Engineer: An arginine stands out in the last helix of our target, a NUDIX hydrolase from Roseobacteraceae, at a site rich in aspartates. The binder is a nanobody, numbered sequentially rather than by an antibody scheme.

Target: MRLVACPVALHPDGAPRRLAIATHPQIALVHAEIAPNARPENTAAQALYAIGGLETRAALLLGTSDDIVAGERWHFALCRTVPPVRAQWQNAGPDGTLQRFGWLALDDTLPDGLTAPHDRAIDWIRAAL

Starting nanobody: QVQLQESGGGLVQPGGSLRLSCAASGFTFSSYLMSWVRQAPGEGREWVSYISAIMGRAYYADSVKGRFTIARDNVKNTLYLLMDSLKSDDTAVYYCARVDAPRRGLSDPRALGVWGQGTQVTVSS

The predicted pose of the binder on its target:
Amino acid sequence: MRLVACPVALHPDGAPRRLAIATHPQIALVHAEIAPNARPENTAAQALYAIGGLETRAALLLGTSDDIVAGERWHFALCRTVPPVRAQWQNAGPDGTLQRFGWLALDDTLPDGLTAPHDRAIDWIRAAL
Amino acid sequence: QVQLQESGGGLVQPGGSLRLSCAASGFTFSSYLMSWVRQAPGEGREWVSYISAIMGRAYYADSVKGRFTIARDNVKNTLYLLMDSLKSDDTAVYYCARVDAPRRGLSDPRALGVWGQGTQVTVSS
């Protein structure tokens, strides 16, 4: 069983509920494998910073799901971001991959470009929050 | 054997109050976002409210905000709708529903995969 951390980073303005997400080249949630003995909420916050370019001031484990990717347990952690935030930004991850990020409205119809497994993870987040 | 059973509807005067209940069985109630939807005579289904599973946060249509309260009891597997300050426009069949969330907006009744039979609320002057 691979253990995966997924930061749930909400826009600090609070309404409407908006989730930080990569928009280019593909719509994708930030996530990272949890190392042995690492805490899920710390892994989520570190991944959000390294991959997503957002600083976290507090992280809280929301829960887990085994239904996102077969053979994986996803740990969703609510990550309170440090304002101010931008509407869009770019970040180069640890492997050099460049992505553009923005905010997904959680309560609206999900965009057509959102595919598995990210759509399953977002459905979990929408139900949890 | 997934089942939702609403109760608590009835006839009430304008300005009155009602409490609807929805008993859930056959699934893990505490894992699902739950919703109330209503259908007035001759109209389409209108989303009323939903409540999240873990954080327990309540969301309301503008037409009922401030008057209605959604709540859940995950121990008793029961969903509630407390309706205050009722108006004639609130007359409808009220349905309890489970959100299955297949990419649709959460206030779209088409996001609902499991429905109860409904309970009639009539607000009559």

Analyst: That arginine is the target's R126. Every structure and binding outcome here is a computational estimate, and none has been measured.

Engineer: What happens with S52T in CDR2 and G105S in CDR3?

Analyst: A predicted gain, and both edits carry forward. T52 keeps serine's packing and hydrogen bond with target L129. S105 retains a backbone bond to target T109, adds one to D107's backbone and rests against D108. Either edit could be responsible.

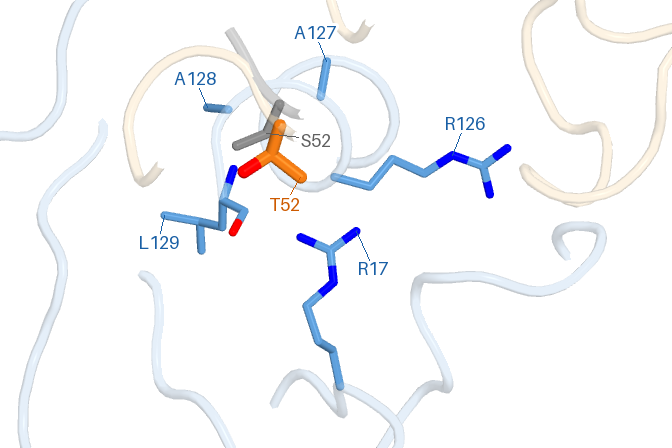
S52T beside target A128 and L129, with the old side chain gray, the new one orange and target residues blue. Only one of the repeated predictions is pictured each time, with dashes for its possible hydrogen bonds; the text counts only contacts that most of the models share.

Engineer: And T52M on that running best?

Analyst: A large predicted loss. No reliable binding arrangement emerges. Methionine lacks the hydroxyl that bonds to target L129's backbone, which may be why.

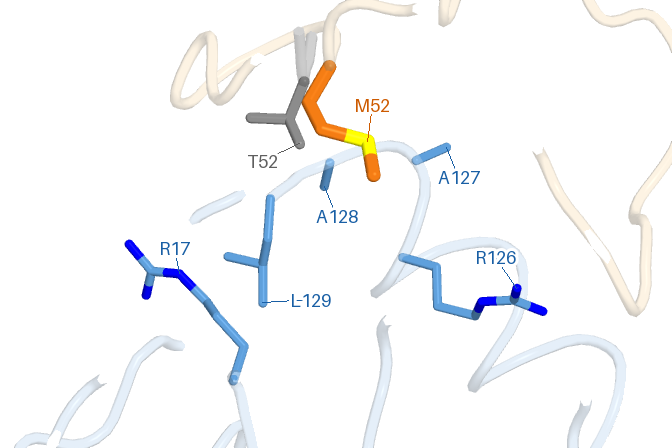
T52M near target A128 and L129.

Engineer: What about T52W?

Analyst: It is predicted to be strongly deleterious, again without a dependable complex. A spot that accepts serine and threonine probably has no room for an indole ring, so T52 stays.

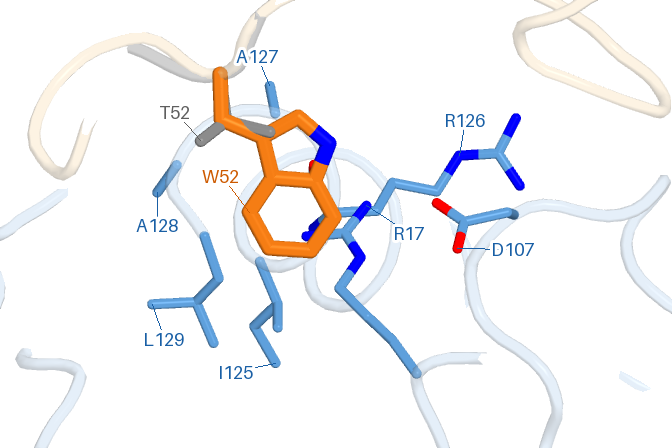
T52W laid onto the earlier pose, near target R17 and L129.

Engineer: How does Y59W in CDR2 fare?

Analyst: It is predicted to be neutral and is not kept. Tryptophan lies against target R17 as tyrosine does but drops the hydrogen bond, suggesting that bond contributes little.

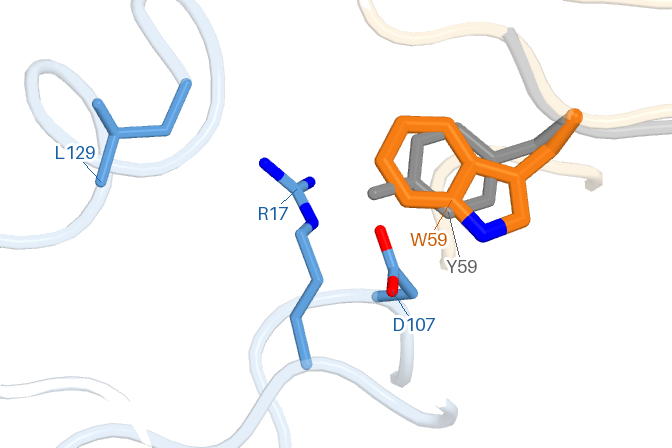
Y59W with target R17, D107 and L129.

Engineer: Suppose CDR3 takes R103E and S105W.

Analyst: A large predicted loss, with no trustworthy placement. In the running best, R103 forms a salt bridge with target D119 and bonds to the backbones of L110, P111 and L114. Glutamate could repel D119, while tryptophan could crowd the loop that S105 touches. Their effects cannot be separated.

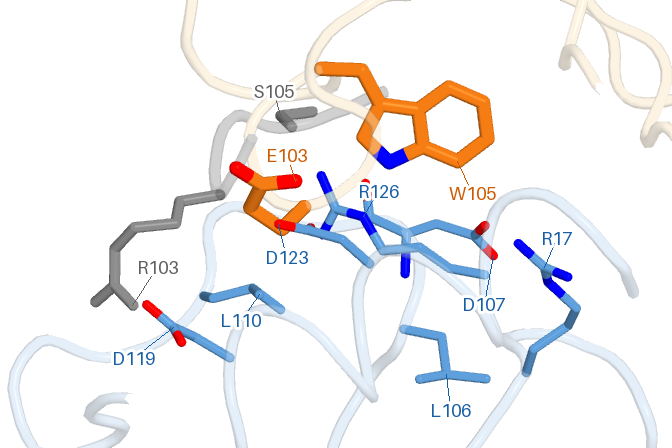
R103E and S105W laid onto the earlier pose, near target D107, L110 and D119.

Engineer: And R104D alone?

Analyst: That is predicted to be highly deleterious, leaving the binding mode uncertain. R104 bonds to target R126 only through its backbone, so I infer that the site's aspartates disfavor another negative charge, or that CDR3 changes shape.

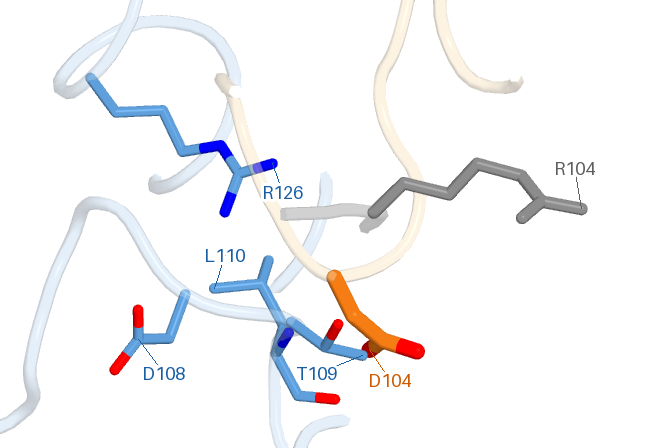
R104D laid onto the earlier pose, near target D108 and R126.

Engineer: What does P102T do in that loop?

Analyst: It brings a predicted gain and joins the running best. Proline only grazes target D123, whereas T102's backbone bonds to target R126. Binder A101 now packs against D123, though R103 loses its backbone bond there. Removing proline's ring may let the loop settle better.

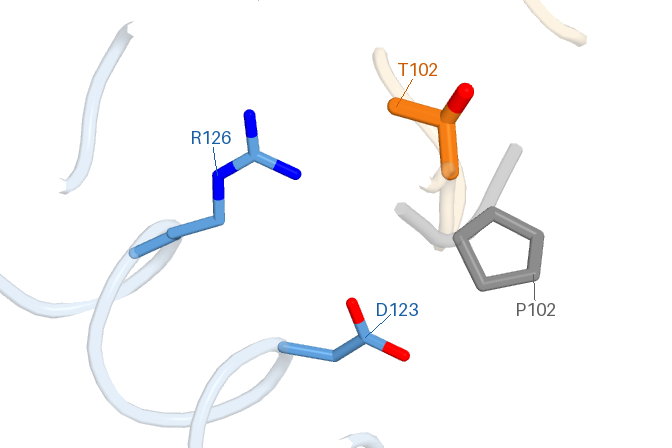
P102T beside target D123 and R126.

Engineer: How about T52I with S105G?

Analyst: The predicted loss is large, and no convincing complex forms. Both edits remove hydroxyls that bond to target backbone, at L129 and D107 respectively. The starting design tolerates G105, which casts suspicion on isoleucine without isolating it.

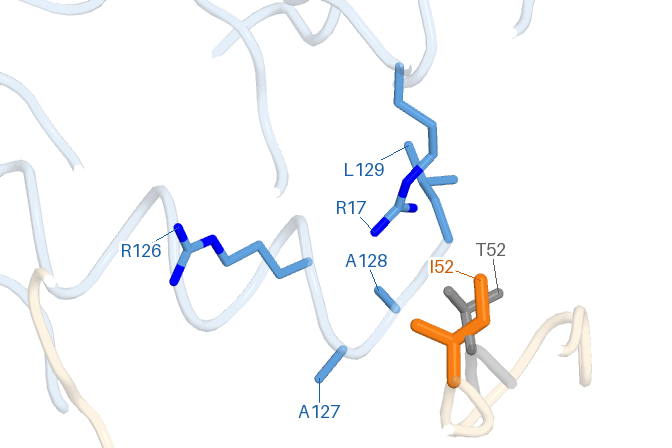
T52I near target A128 and L129.

Engineer: What comes of M55L in CDR2 with S107R in CDR3?

Analyst: The pair is predicted to be beneficial, and both stay. L55 preserves methionine's backbone bond to target A128 and its packing on L129. Binder S107 has no lasting contact, but R107 forms a salt bridge with target D108. That plausibly helps, though leucine may contribute too.

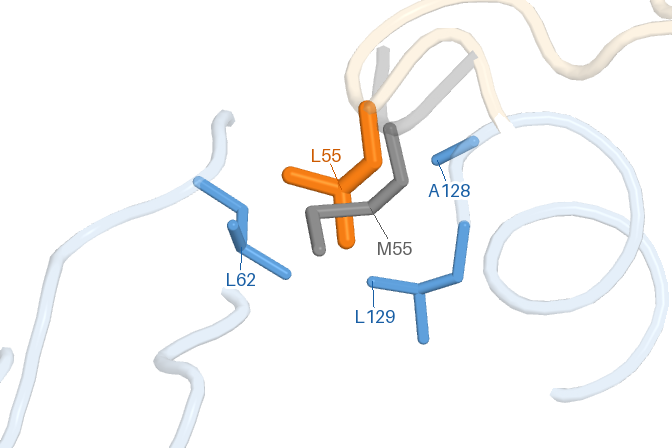
M55L among target L62, A128 and L129.

Engineer: And L106W in the binder's CDR3?

Analyst: A large predicted loss, with no credible docking. The leucine nestles against target D107 and R126 while bonding backbone to backbone with D107. Tryptophan is probably too bulky for that space.

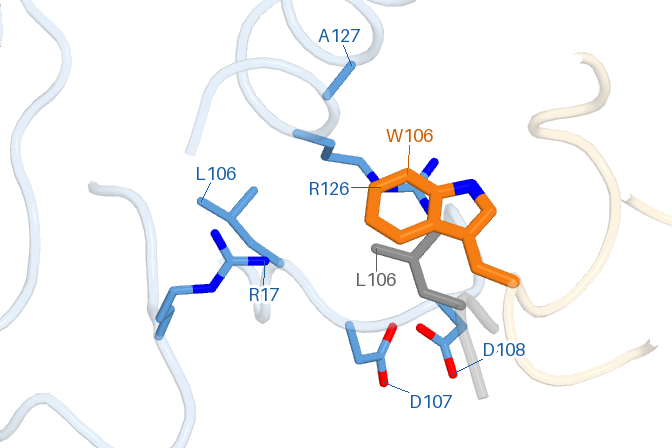
Binder L106W laid onto the earlier pose, near target D107 and R126.

Engineer: What about A101Y plus R107K?

Analyst: Together they are predicted to be deleterious. Y101 still packs on target D123 and adds a hydrogen bond to D119, but K107 loses the salt bridge to target D108 and merely brushes D107. The lost bridge may outweigh the new bond, although neither edit appears alone.

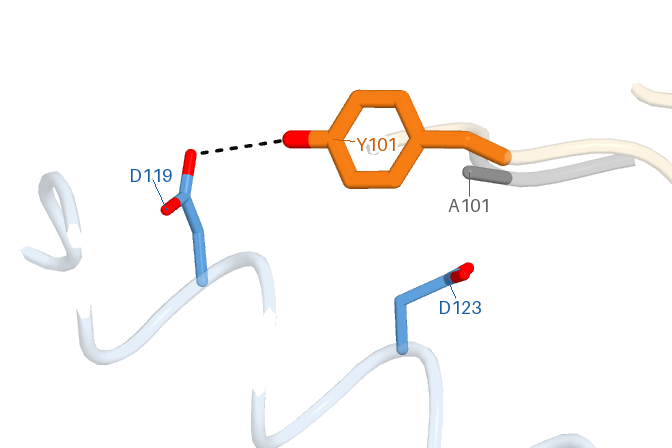
A101Y beside target D119 and D123.

Engineer: Back at binder position 106, what does L106S give?

Analyst: A large predicted loss. Serine keeps the backbone bond and adds a hydrogen bond to target D107, but gives up packing on D107 and R126. New contacts from binder Y50 and R107 do not compensate. Alongside the tryptophan result, this suggests a need for a medium-sized hydrophobic side chain.

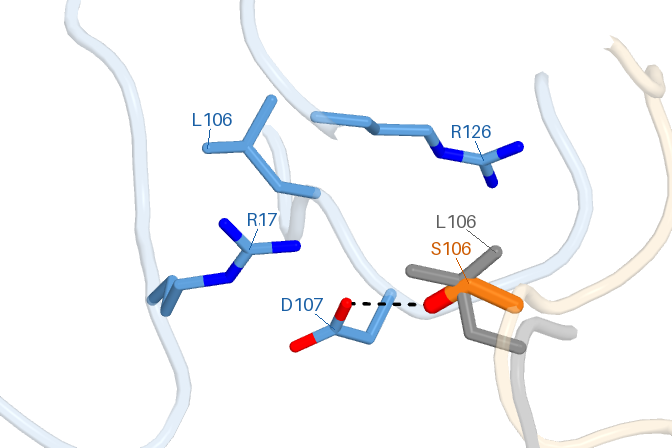
Binder L106S beside target D107 and R126.

Engineer: And its neighbor, S105H?

Analyst: It is predicted to be neutral, so S105 remains. Histidine keeps serine's contacts, adding packing on target D107 and a hydrogen bond to D108. Binder Y50, R103 and R107 also gain contacts, so a busier interface need not be a better one.

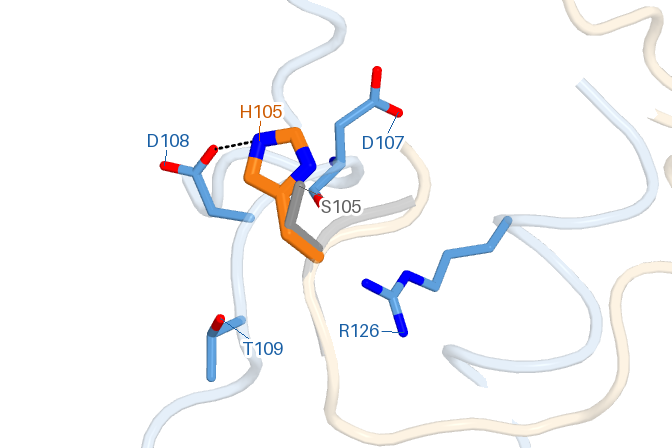
S105H with target D107, D108 and T109.

Engineer: How does Y59E compare?

Analyst: It yields a predicted gain and is carried forward. Tyrosine's packing on target R17 disappears, and glutamate hardly reaches target D107. Meanwhile binder Y50 bonds to R17, and binder R57 packs against it despite their like charges. Glutamate might ease that crowding of positive charge, but its direct contacts do not explain the result.

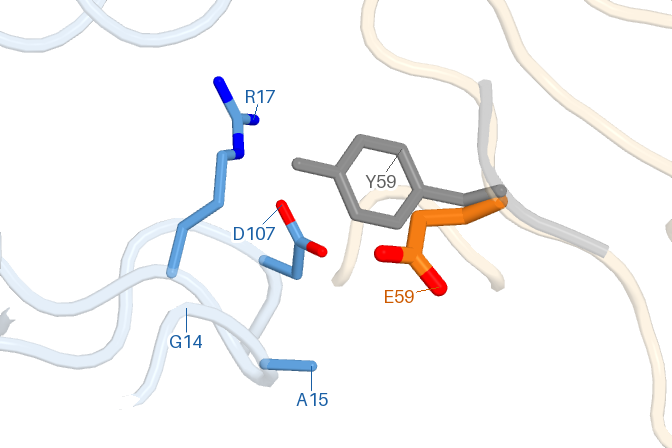
Y59E near target G14, R17 and D107.

Engineer: What if A53G in CDR2 accompanies R103S?

Analyst: That design is predicted to be deleterious. Both positions keep their backbone bonds, to target A127 and L110 respectively. Serine, however, loses arginine's links to target P111, L114 and D119, and binder Y50 and R57 lose hydrogen bonds too. Lost reach is a likely cause, though glycine's flexibility could also matter.

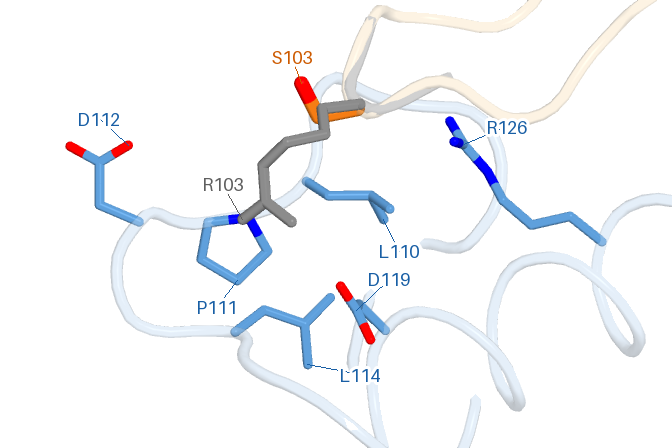
R103S among target L110, P111, L114 and D119.

Engineer: Over in CDR1, what about L33F?

Analyst: A large predicted loss follows. Leucine touches target A127, while phenylalanine also reaches W124 and A128, but with the nanobody sitting differently. The larger ring may push it out of a more favorable arrangement.

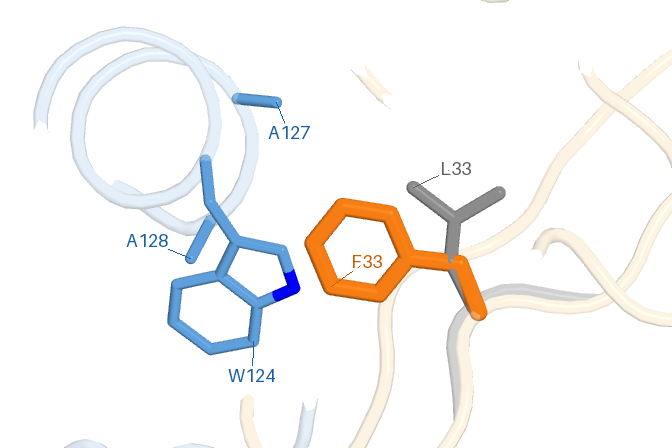
L33F near target W124, A127 and A128, with the old binder laid onto the new pose.

Engineer: And T102G?

Analyst: A predicted loss, so T102 stays. Glycine keeps the backbone bond to target R126 and adds one to D123. Binder R103 gains packing on target D119, while A101 loses its packing on D123. The contacts are inconclusive, but glycine may be too flexible where proline is too constrained.

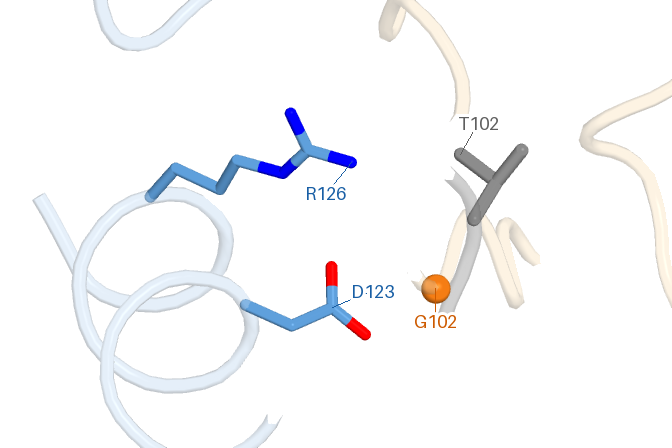
T102G beside target D123 and R126.

Engineer: Which design is best overall?

Analyst: The one carrying S52T, M55L, Y59E, P102T, G105S and S107R. It shows a large predicted gain over the start, with a confidently modelled interface.

Its sequence: QVQLQESGGGLVQPGGSLRLSCAASGFTFSSYLMSWVRQAPGEGREWVSYITAILGRAEYADSVKGRFTIARDNVKNTLYLLMDSLKSDDTAVYYCARVDATRRSLRDPRALGVWGQGTQVTVSS

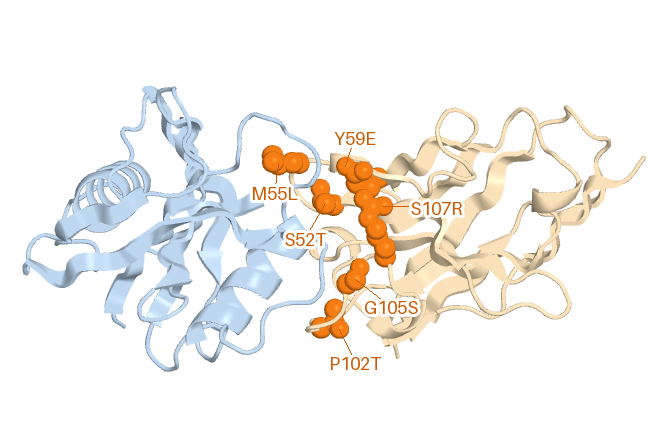
The final complex, with the target pale blue, the binder pale orange and side chains that differ from the start as orange spheres.

Engineer: So what does this target want from a binder?

Analyst: The predictions favor two grips. In one, the backbone of binder residues 53 to 55 bonds to target A127 and A128, with hydrophobic I54 and L55 covering target W124 and L129. Binder position 52 suits a small hydroxyl side chain, 33 prefers leucine to phenylalanine, and 59 prefers glutamate to the aromatics tried, with Y50 and R57 engaging target R17.

In the other, CDR3 meets target R126 and the surrounding aspartates. Here the predictions favor threonine at binder position 102, arginine at 104 and leucine at 106, with serine or histidine at 105. Arginines at 103 and 107 pair with target D119 and D108, though their support comes from combined edits. The things to avoid are bulk at binder positions 33, 52 and 106, a small polar residue at 106, glycine or proline at 102, and acidic replacements for the arginines at 103 and 104.